# Nanobody variants against a RadC-like JAB domain-containing protein

The target is a RadC-like JAB domain-containing protein from Bacteroidota.

Target sequence: MEKQNMLQCAEIQLTYRPVIKAQHRPKIETGRQAYELLLSSWDEGNIELIEQFKPMLLNRSNKVLGIYTVSTGRMAGCFVDVKLVFASALLSCAHHVILAHNHPSGNLRPSELDLSMTRRIKEAGRVLDIQVLDHIIVTPDGYYSFADEGIL

Starting nanobody, numbered sequentially rather than by an antibody scheme: EVQLVESGGGVVQPGGSLRLSCAASGFTLSDYAMHWVRQAPGKGPEWVSSIGKSGFVKLYADSVKGRFTISRDNSKNTLYLQMNSLRPEDTALYYCARTPPKFILAFQLGRKYDYSSQGTLVTVSS

Co-folded model of the target and the binder:
Amino acid sequence: MEKQNMLQCAEIQLTYRPVIKAQHRPKIETGRQAYELLLSSWDEGNIELIEQFKPMLLNRSNKVLGIYTVSTGRMAGCFVDVKLVFASALLSCAHHVILAHNHPSGNLRPSELDLSMTRRIKEAGRVLDIQVLDHIIVTPDGYYSFADEGIL
Amino acid sequence: EVQLVESGGGVVQPGGSLRLSCAASGFTLSDYAMHWVRQAPGKGPEWVSSIGKSGFVKLYADSVKGRFTISRDNSKNTLYLQMNSLRPEDTALYYCARTPPKFILAFQLGRKYDYSSQGTLVTVSS
């Protein structure tokens, strides 16, 4: 039966179907461990070419639920939509988030944009009861952790 | 053992400048994030400025941005706060504080500072 010129509204369902069983999820206890997991999952063809922003989503026990790519930059300062960070966290039932992005240049210094974006995301997380545990800048040769630096 | 001793407070006219010092002993200053906090009479503590462990990042409260500058001298193990264009609203007890050592995930426990100095009074009045 064909529908004729009728207005339709999308039906929205919320579903999360994990691929990895709970006992096999990595647990993150340090910035080094977070960096190593992020690096191992990062496309080696892109890490030195384009800026990407990837929240790592964790449950209350700090086991990794997933890593989501929110943005791929056209420029050095890629745009990050805070709604997408928290949409991914809510859909995966995350209680904690580790923010991450790479610097293709290899420079580990946070930019002013990195600082302001982290502040905005932390504030939104506070309202949603989703804690931002760190922000990690990733390069092939090392990382910068906001939490380890005491600036988170 | 760990000690933070501040100095450089005093009375200054509006528009004047002061430089506060915070000498650290019992630990290496550059291994920790360091902070300046102030407390005006009858009010609670207000965060003023921070410098990250590596020194790459310096943060300021909106009320002092552009007027105050945090710095450190690792050879003297000393933290500084340069305060310019002082206003009567800046009158407060100023103290320095250290962030507790932690792993990022195991110790996000809500404690902001593990050690702080006793404070030095800054009074801005005509």
């Amino acid at each position: 039966m064909e529908k004729q010129n009728m207005l339709q509204c999308a039906e929205i369902q919320l579903t999360y179907r994990p691929v990895i069983k709970a006992q096999h999820r990595p647990k993150i206890e340090t910035g080094r461990q977070a960096y190593e997991l992020l690096l191992s999952s990062w496309d080696e063809g892109n890490i030195e070419l384009i800026e990407q922003f990837k929240p790592m989503l964790l449950n209350r026990s700090n086991k990794v639920l997933g890593i989501y790519t929110v943005s791929t930059g056209r420029m050095a300062g890629c745009f990050v939509d805070v709604k997408l960070v928290f949409a991914s966290a809510l859909l995966s039932c995350a209680h904690h988030v580790i923010l991450a992005h790479n610097h293709p240049s290899g420079n580990l210094r946070p930019s002013e944009l990195d600082l302001s974006m982290t502040r905005r995301i932390k504030e939104a997380g506070r309202v949603l009861d989703i804690q931002v545990l760190d922000h990690i800048i990733v390069t092939p040769d090392g990382y910068y952790s906001f939490a380890d630096e005491g600036i988170l | 053992e760990v000690q933070l001793v501040e100095s450089g407070g005093g009375v200054v006219q509006p528009g004047g400048s002061l430089r506060l010092s915070c000498a650290a002993s019992g630990f290496t200053l550059s291994d920790y994030a360091m902070h300046w906090v102030r407390q005006a009479p009858g009010k609670g503590p207000e965060w003023v400025s921070s410098i990250g462990k590596s020194g790459f990042v310096k943060l300021y409260a909106d009320s002092v941005k552009g007027r105050f500058t945090i710095s450190r001298d690792n050879s003297k193990n000393t933290l500084y706060l340069q305060m310019n264009s002082l206003r009567p609203e800046d009158t407060a007890l100023y103290y320095c504080a250290r962030t507790p050592p932690k792993f990022i995930l195991a110790f996000q426990l809500g404690r902001k500072y593990d050690y702080s100095s006793q404070g030095t009074l800054v009074t801005v009045s005509s």

All structures and outcomes here are computed predictions, and none has been tested experimentally.

## Trial 1: p.Ala33Tyr and p.Ile104His

Relative to the starting design, the first incumbent, p.Ala33Tyr with p.Ile104His is predicted to disfavor complex formation. In the incumbent, binder Ala33 rests against target Gly150, and binder Ile104 against target Thr30 and Asp134. The variant cannot be placed reliably on the target, so its contacts are unknown. One replacement adds bulk and the other polarity, and either could be responsible. Neither is kept.

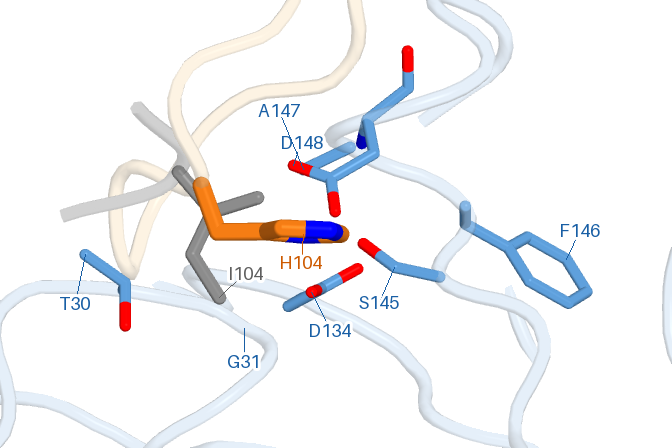
The p.Ile104His site near target Thr30, Gly31 and Asp134, with the variant laid onto the earlier pose, the old side chain gray, the new one orange and target residues blue. The close-ups each come from a single predicted structure, whose polar contacts are dashed; some don't hold up in repeat predictions, and the text doesn't count them.

## Trial 2: p.Lys53Arg and p.Phe103Gly

In terms of predicted binding, p.Lys53Arg with p.Phe103Gly is an improvement over the incumbent. Binder Lys53 lies against target Glu149 and forms backbone hydrogen bonds with it. Arginine preserves these, adds a salt bridge to Glu149 and also contacts target Asp148. Its broad, positively charged guanidinium group plausibly suits this acidic pair.

Binder Gly103 gives up the phenylalanine's contact with target Thr30 and finds no stable partner, while binder Phe107 gains a backbone hydrogen bond to target Gln131. The benefit cannot be assigned to either replacement alone. Both carry forward.

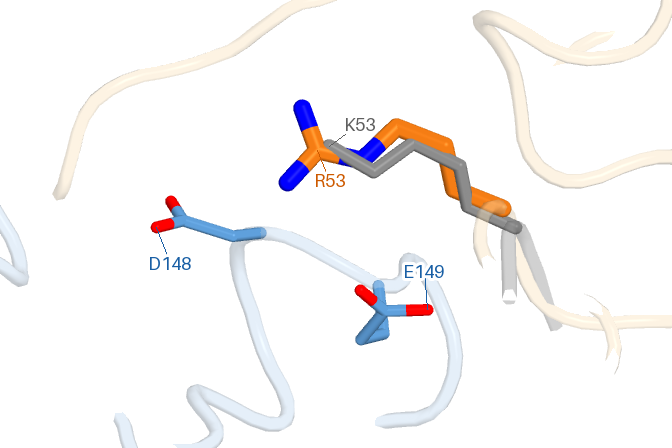
The p.Lys53Arg site with target Asp148 and Glu149.

## Trial 3: p.Phe56Arg

The p.Phe56Arg variant is predicted to bind the target far worse than the incumbent. Binder Phe56 lies against target Arg109 and Tyr144, with a backbone hydrogen bond to Arg109. No dependable pose emerges for the variant. A likely explanation is that the replacement removes an aromatic packing surface and brings a positive charge close to a target arginine. Phe56 stays.

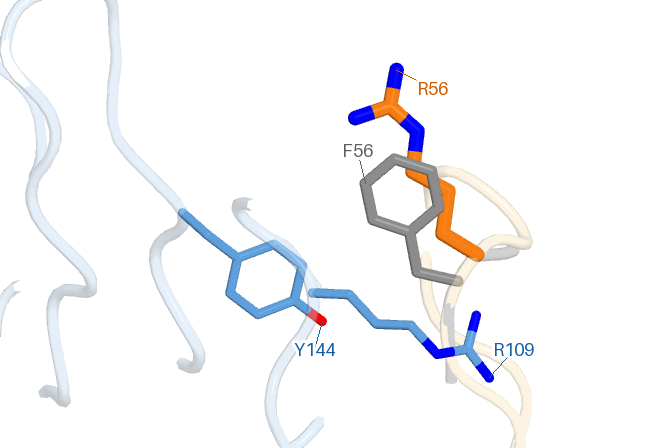
The p.Phe56Arg site with target Arg109 and Tyr144.

## Trial 4: p.Ala33His and p.Ser54Arg

Relative to the incumbent, p.Ala33His with p.Ser54Arg is expected to strongly disfavor complex formation. Both original binder residues are small and sit close to the target: Ala33 meets target Gly150, and Ser54 hydrogen-bonds to target Glu149 through both backbone and side chain. The variant's placement is uncertain. Larger side chains may crowd this stretch, though the two effects cannot be separated. The incumbent stands.

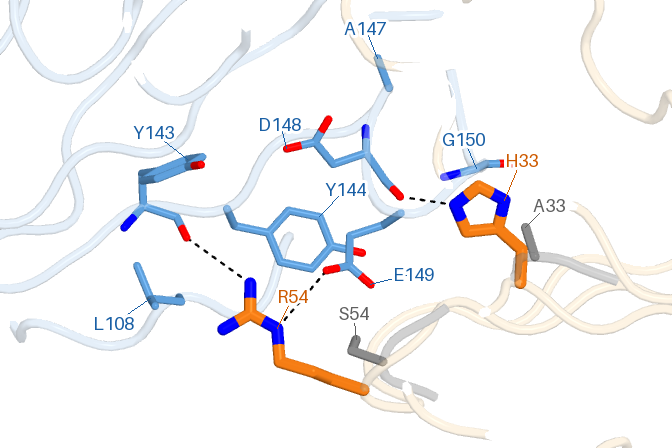
The p.Ser54Arg and p.Ala33His sites with target residues including Tyr144, Glu149 and Gly150.

## Trial 5: p.Ser54Tyr and p.Leu105Asp

In terms of modelled binding, p.Ser54Tyr with p.Leu105Asp is a large step backward from the incumbent. Binder Ser54 hydrogen-bonds to target Glu149, whereas binder Leu105 only grazes target Glu29 and Asn62. Without a trustworthy pose for the variant, the cause can only be inferred. Tyrosine may hold its hydroxyl too far out to stand in for serine, and aspartate could be repelled by target Glu29. Both replacements are dropped.

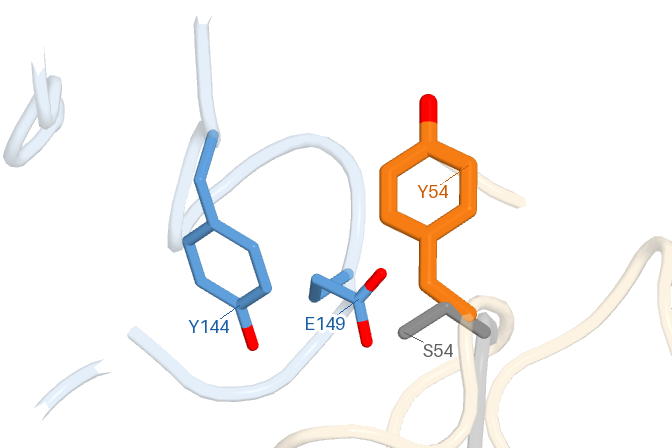
The p.Ser54Tyr site with target Tyr144 and Glu149.

## Trial 6: p.Ile104Val and p.Phe107Met

The variant with p.Ile104Val and p.Phe107Met is predicted to bind about as well as the incumbent. At binder position 104, isoleucine contacts target Thr30 and Leu133, while valine contacts target Ile28, Glu29 and Thr30. At binder position 107, methionine retains the contact with target Ala147, trades target Leu152 for Leu133, and loses the backbone hydrogen bond to target Gln131. Both positions remain hydrophobic, and the gains and losses may simply cancel. The incumbent is unchanged.

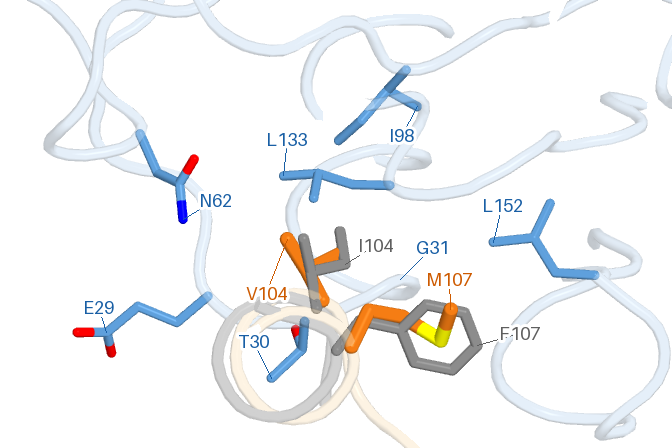
The p.Ile104Val and p.Phe107Met sites with target residues including Glu29, Thr30, Leu133 and Leu152.

## Trial 7: p.Phe107Val

Relative to the incumbent, p.Phe107Val is predicted to strongly favor complex formation. Binder Phe107 touches target Ala147 and Leu152 and makes a backbone hydrogen bond to target Gln131. Valine keeps all of this and also meets target Leu133. A compact, beta-branched side chain seems to fit this hydrophobic patch better than an aromatic ring, and it may help hold the backbone in position for the hydrogen bond. Val107 carries forward.

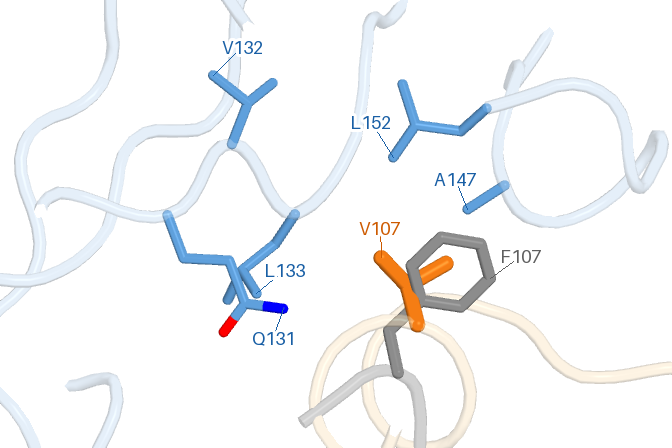
The p.Phe107Val site with target Gln131, Val132, Leu133, Ala147 and Leu152.

## Trial 8: p.Ala33Tyr

In terms of computed binding, p.Ala33Tyr alone is a large step backward from the incumbent. Binder Tyr33 still contacts target Gly150, as alanine does, and extends to target Ile151. However, binder Arg53 loses both its salt bridge to target Glu149 and its contact with target Asp148. The ring probably takes up room needed for a close approach, so that a local contact comes at the expense of more useful ones nearby. The replacement is not kept.

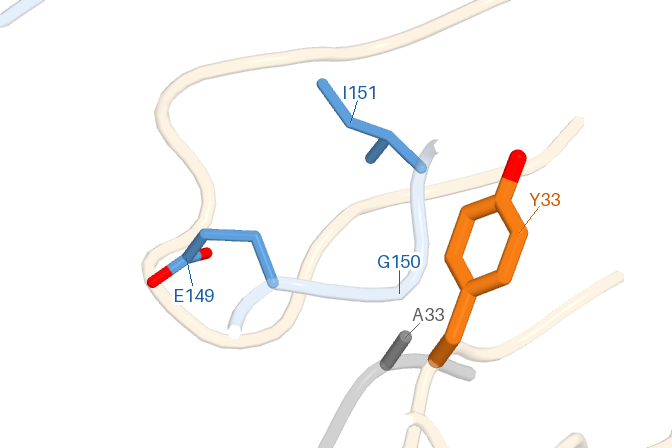
The p.Ala33Tyr site with target Glu149, Gly150 and Ile151.

## Trial 9: p.Arg53Tyr and p.Val107Phe

The variant with p.Arg53Tyr and p.Val107Phe is expected to bind far worse than the incumbent. Binder Arg53 pairs with target Glu149, and binder Val107 sits among target Leu133, Ala147 and Leu152. The variant has no reliable pose to compare. Tyrosine cannot form a salt bridge, and phenylalanine reverses the favorable replacement of trial 7, so both may contribute in unknown shares. Arg53 and Val107 stay.

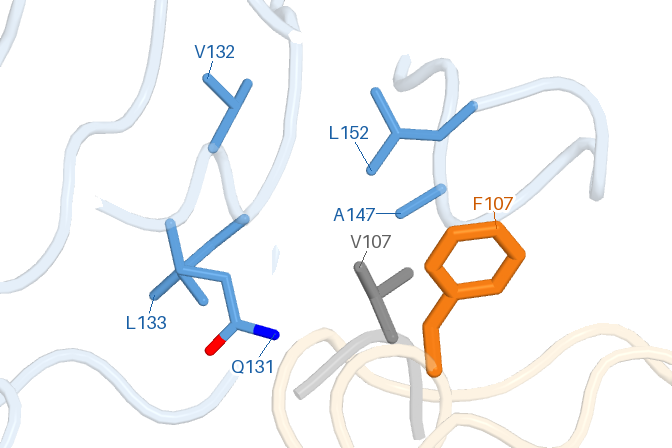
The p.Val107Phe site with target residues including Gln131, Leu133, Ala147 and Leu152.

## Trial 10: p.Ile104His

Relative to the incumbent, p.Ile104His alone is predicted to disfavor complex formation. Binder Ile104 nestles against target Thr30, Leu133 and Asp134. Histidine instead contacts and hydrogen-bonds to target Glu29, and the nanobody shifts on the target.

In the new pose, binder Lys102 meets target Asp148, and binder Leu105 gains packing and a backbone-to-backbone hydrogen bond with target Glu29. Meanwhile, binder Arg53 leaves target Asp148, and binder Val107 loses its hydrogen bond to target Gln131 and its contact with target Ala147. The new interactions apparently do not make up for the original seating. Ile104 stays.

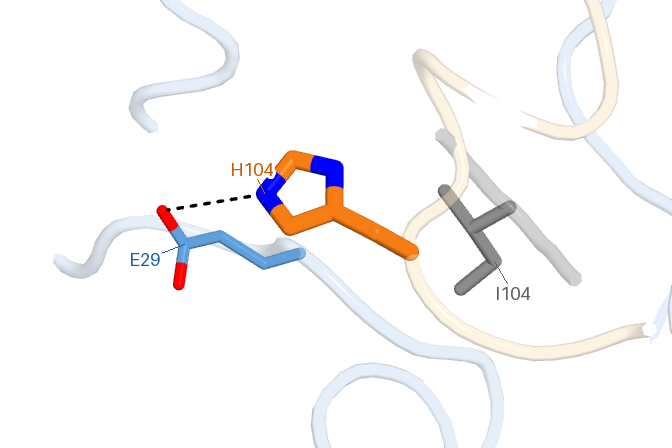
The p.Ile104His site with target Glu29, with the old binder laid onto the new pose.

## Trial 11: p.Ala33Gly

In terms of predicted binding, p.Ala33Gly is a large improvement over the incumbent. Binder Ala33 rests on target Gly150, whereas glycine only brushes target Glu149 and Gly150. The gains appear elsewhere: binder Thr99 now contacts target Gly150, and binder Gly103 forms a backbone hydrogen bond to target Asp148, although binder Val107 loses contact with target Ala147.

Removing the methyl group probably lets the neighboring binder loop settle against the target. This reading also fits the poorer predictions for every variant with tyrosine or histidine at position 33. Gly33 carries forward.

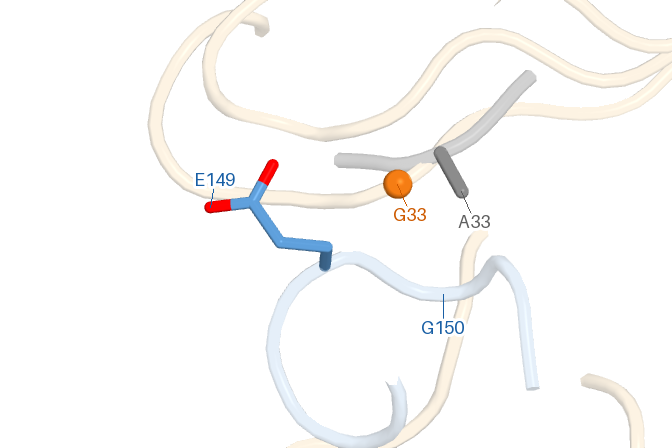
The p.Ala33Gly site with target Glu149 and Gly150.

## Trial 12: p.Phe56Glu and p.Ile104Ala

The variant with p.Phe56Glu and p.Ile104Ala is predicted to bind far worse than the incumbent. Binder Phe56 covers target Leu108, Arg109, Pro110 and Tyr144. Glutamate retains only the backbone hydrogen bond to Arg109, forming no salt bridge despite its complementary charge. Binder Ile104 contacts target Thr30, Leu133 and Asp134, but alanine scarcely reaches the first two.

Elsewhere, binder Leu59 gains contact with target Leu115, binder Lys65 comes near the like-charged target Arg119, and binder Gly103 loses its bond to target Asp148. Reduced nonpolar packing at both replaced positions is a plausible cause, though neither is isolated. The incumbent stands.

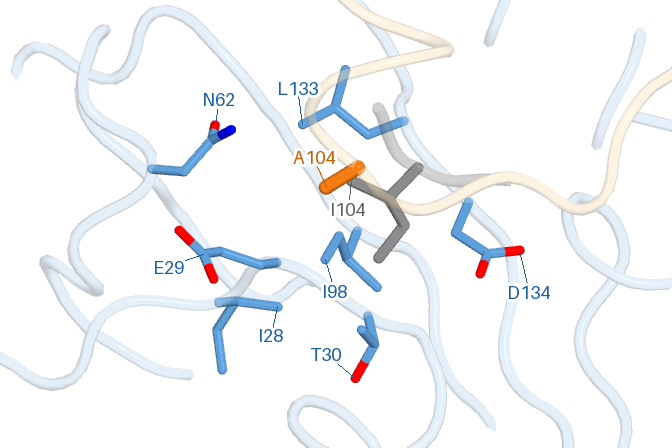
The p.Ile104Ala site with target residues including Thr30, Leu133 and Asp134.

## Trial 13: p.Ser54Ala and p.Val107Leu

Relative to the incumbent, p.Ser54Ala with p.Val107Leu is expected to disfavor complex formation. Binder Ala54 keeps the backbone hydrogen bond to target Glu149 but lacks the hydroxyl for the side-chain bond. Binder Leu107 preserves valine's interactions with target Gln131, Leu133 and Leu152, and adds target Ala147. Nearby, binder Ile104 gains contact with target Glu29, while binder Gln108 comes off target Leu133. The missing hydroxyl, the bulkier leucine or both could account for the decline. Neither replacement is kept.

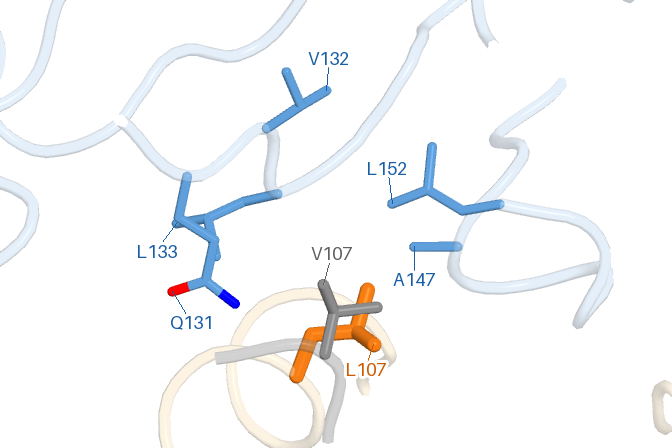
The p.Val107Leu site with target Gln131, Val132, Leu133, Ala147 and Leu152.

## Trial 14: p.Gln108Pro

In terms of modelled binding, p.Gln108Pro is a step backward from the incumbent. Binder Gln108 hydrogen-bonds to target Asn62 and lies against target His96 and Leu133. Proline keeps only the Leu133 contact. Binder Leu105 gains contact with target Glu29, but binder Gly103 loses its bond to target Asp148, and binder Val107 parts from target Leu152. Besides lacking the side-chain amide, proline restricts the backbone, which may explain these changes along the loop. Gln108 stays.

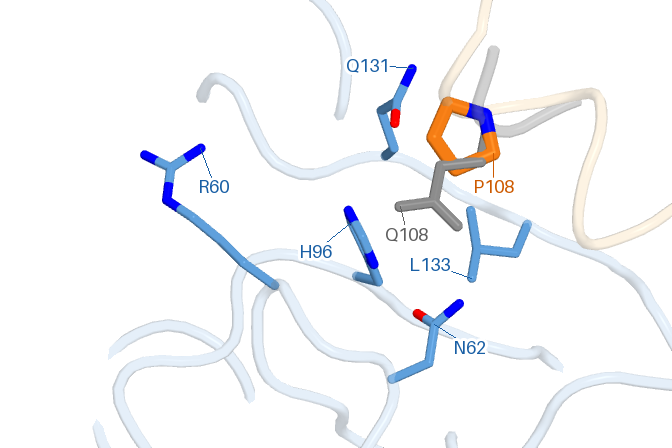
The p.Gln108Pro site with target residues including Asn62, His96 and Leu133.

## Trial 15: p.Thr99Ile

The p.Thr99Ile variant is predicted to bind worse than the incumbent. Both threonine and isoleucine at binder position 99 touch target Gly150, so the contacts do not explain the difference. Thr99 stays.

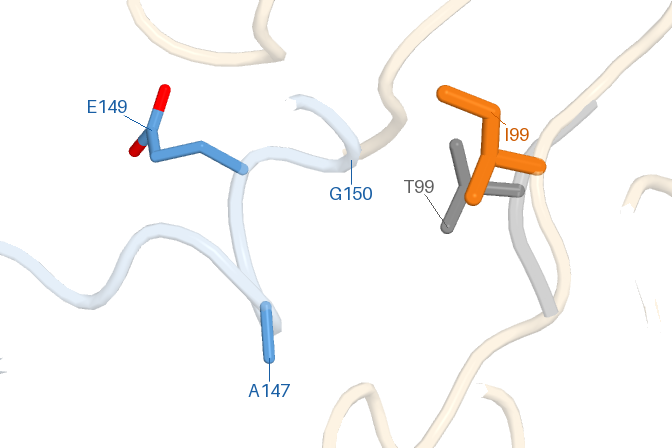
The p.Thr99Ile site with target Ala147, Glu149 and Gly150.

## Final design

The best design overall is the incumbent established in trial 11, which carries p.Ala33Gly, p.Lys53Arg, p.Phe103Gly and p.Phe107Val. It is predicted to bind far better than the starting nanobody, and its interface is modelled with confidence.

Final sequence: EVQLVESGGGVVQPGGSLRLSCAASGFTLSDYGMHWVRQAPGKGPEWVSSIGRSGFVKLYADSVKGRFTISRDNSKNTLYLQMNSLRPEDTALYYCARTPPKGILAVQLGRKYDYSSQGTLVTVSS

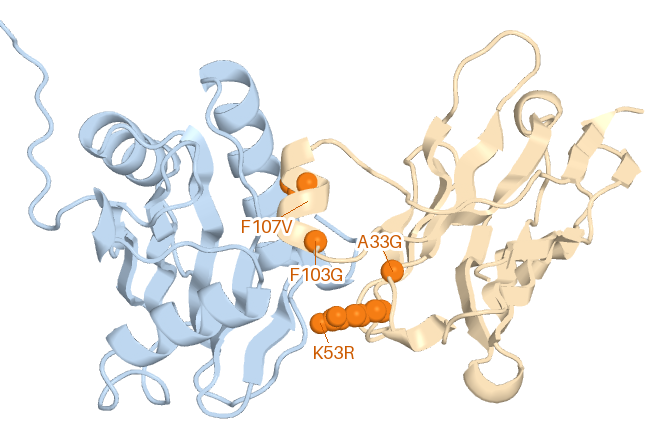
The whole final complex, with the target pale blue, the binder pale orange and the side chains that differ from the start as orange spheres.

## What this target wants from a binder

Around target Asp148, Glu149 and Gly150, the predictions favor a close, polar fit. Binder Arg53 supplies a salt bridge and Ser54 a small hydrogen-bond donor. Glycine at binder position 33 appears to leave room for Thr99 and the Gly103 backbone to reach the target. Arg53 and Gly103 are supported as a pair, and Ser54 is tested only alongside other replacements.

On either side, the predictions favor nonpolar side chains of suitable size. Aromatic Phe56 of the binder covers target Leu108 to Pro110 and Tyr144, with the unvaried binder residues Val57 and Leu59 meeting target Ile151 nearby. Branched aliphatic residues suit the surface around target Leu133, with isoleucine at binder position 104 and valine at 107. Binder Gln108 adds a hydrogen bond to target Asn62.

The predictions argue against bulk at binder position 33, charge at 56, isoleucine at 99, histidine at 104, phenylalanine at 107 and proline at 108. Variants that include tyrosine at 53, alanine at 104 or a replacement of Ser54 also fare worse. An added contact is not enough on its own, and a replacement is best judged by what it does to the neighboring interactions as well.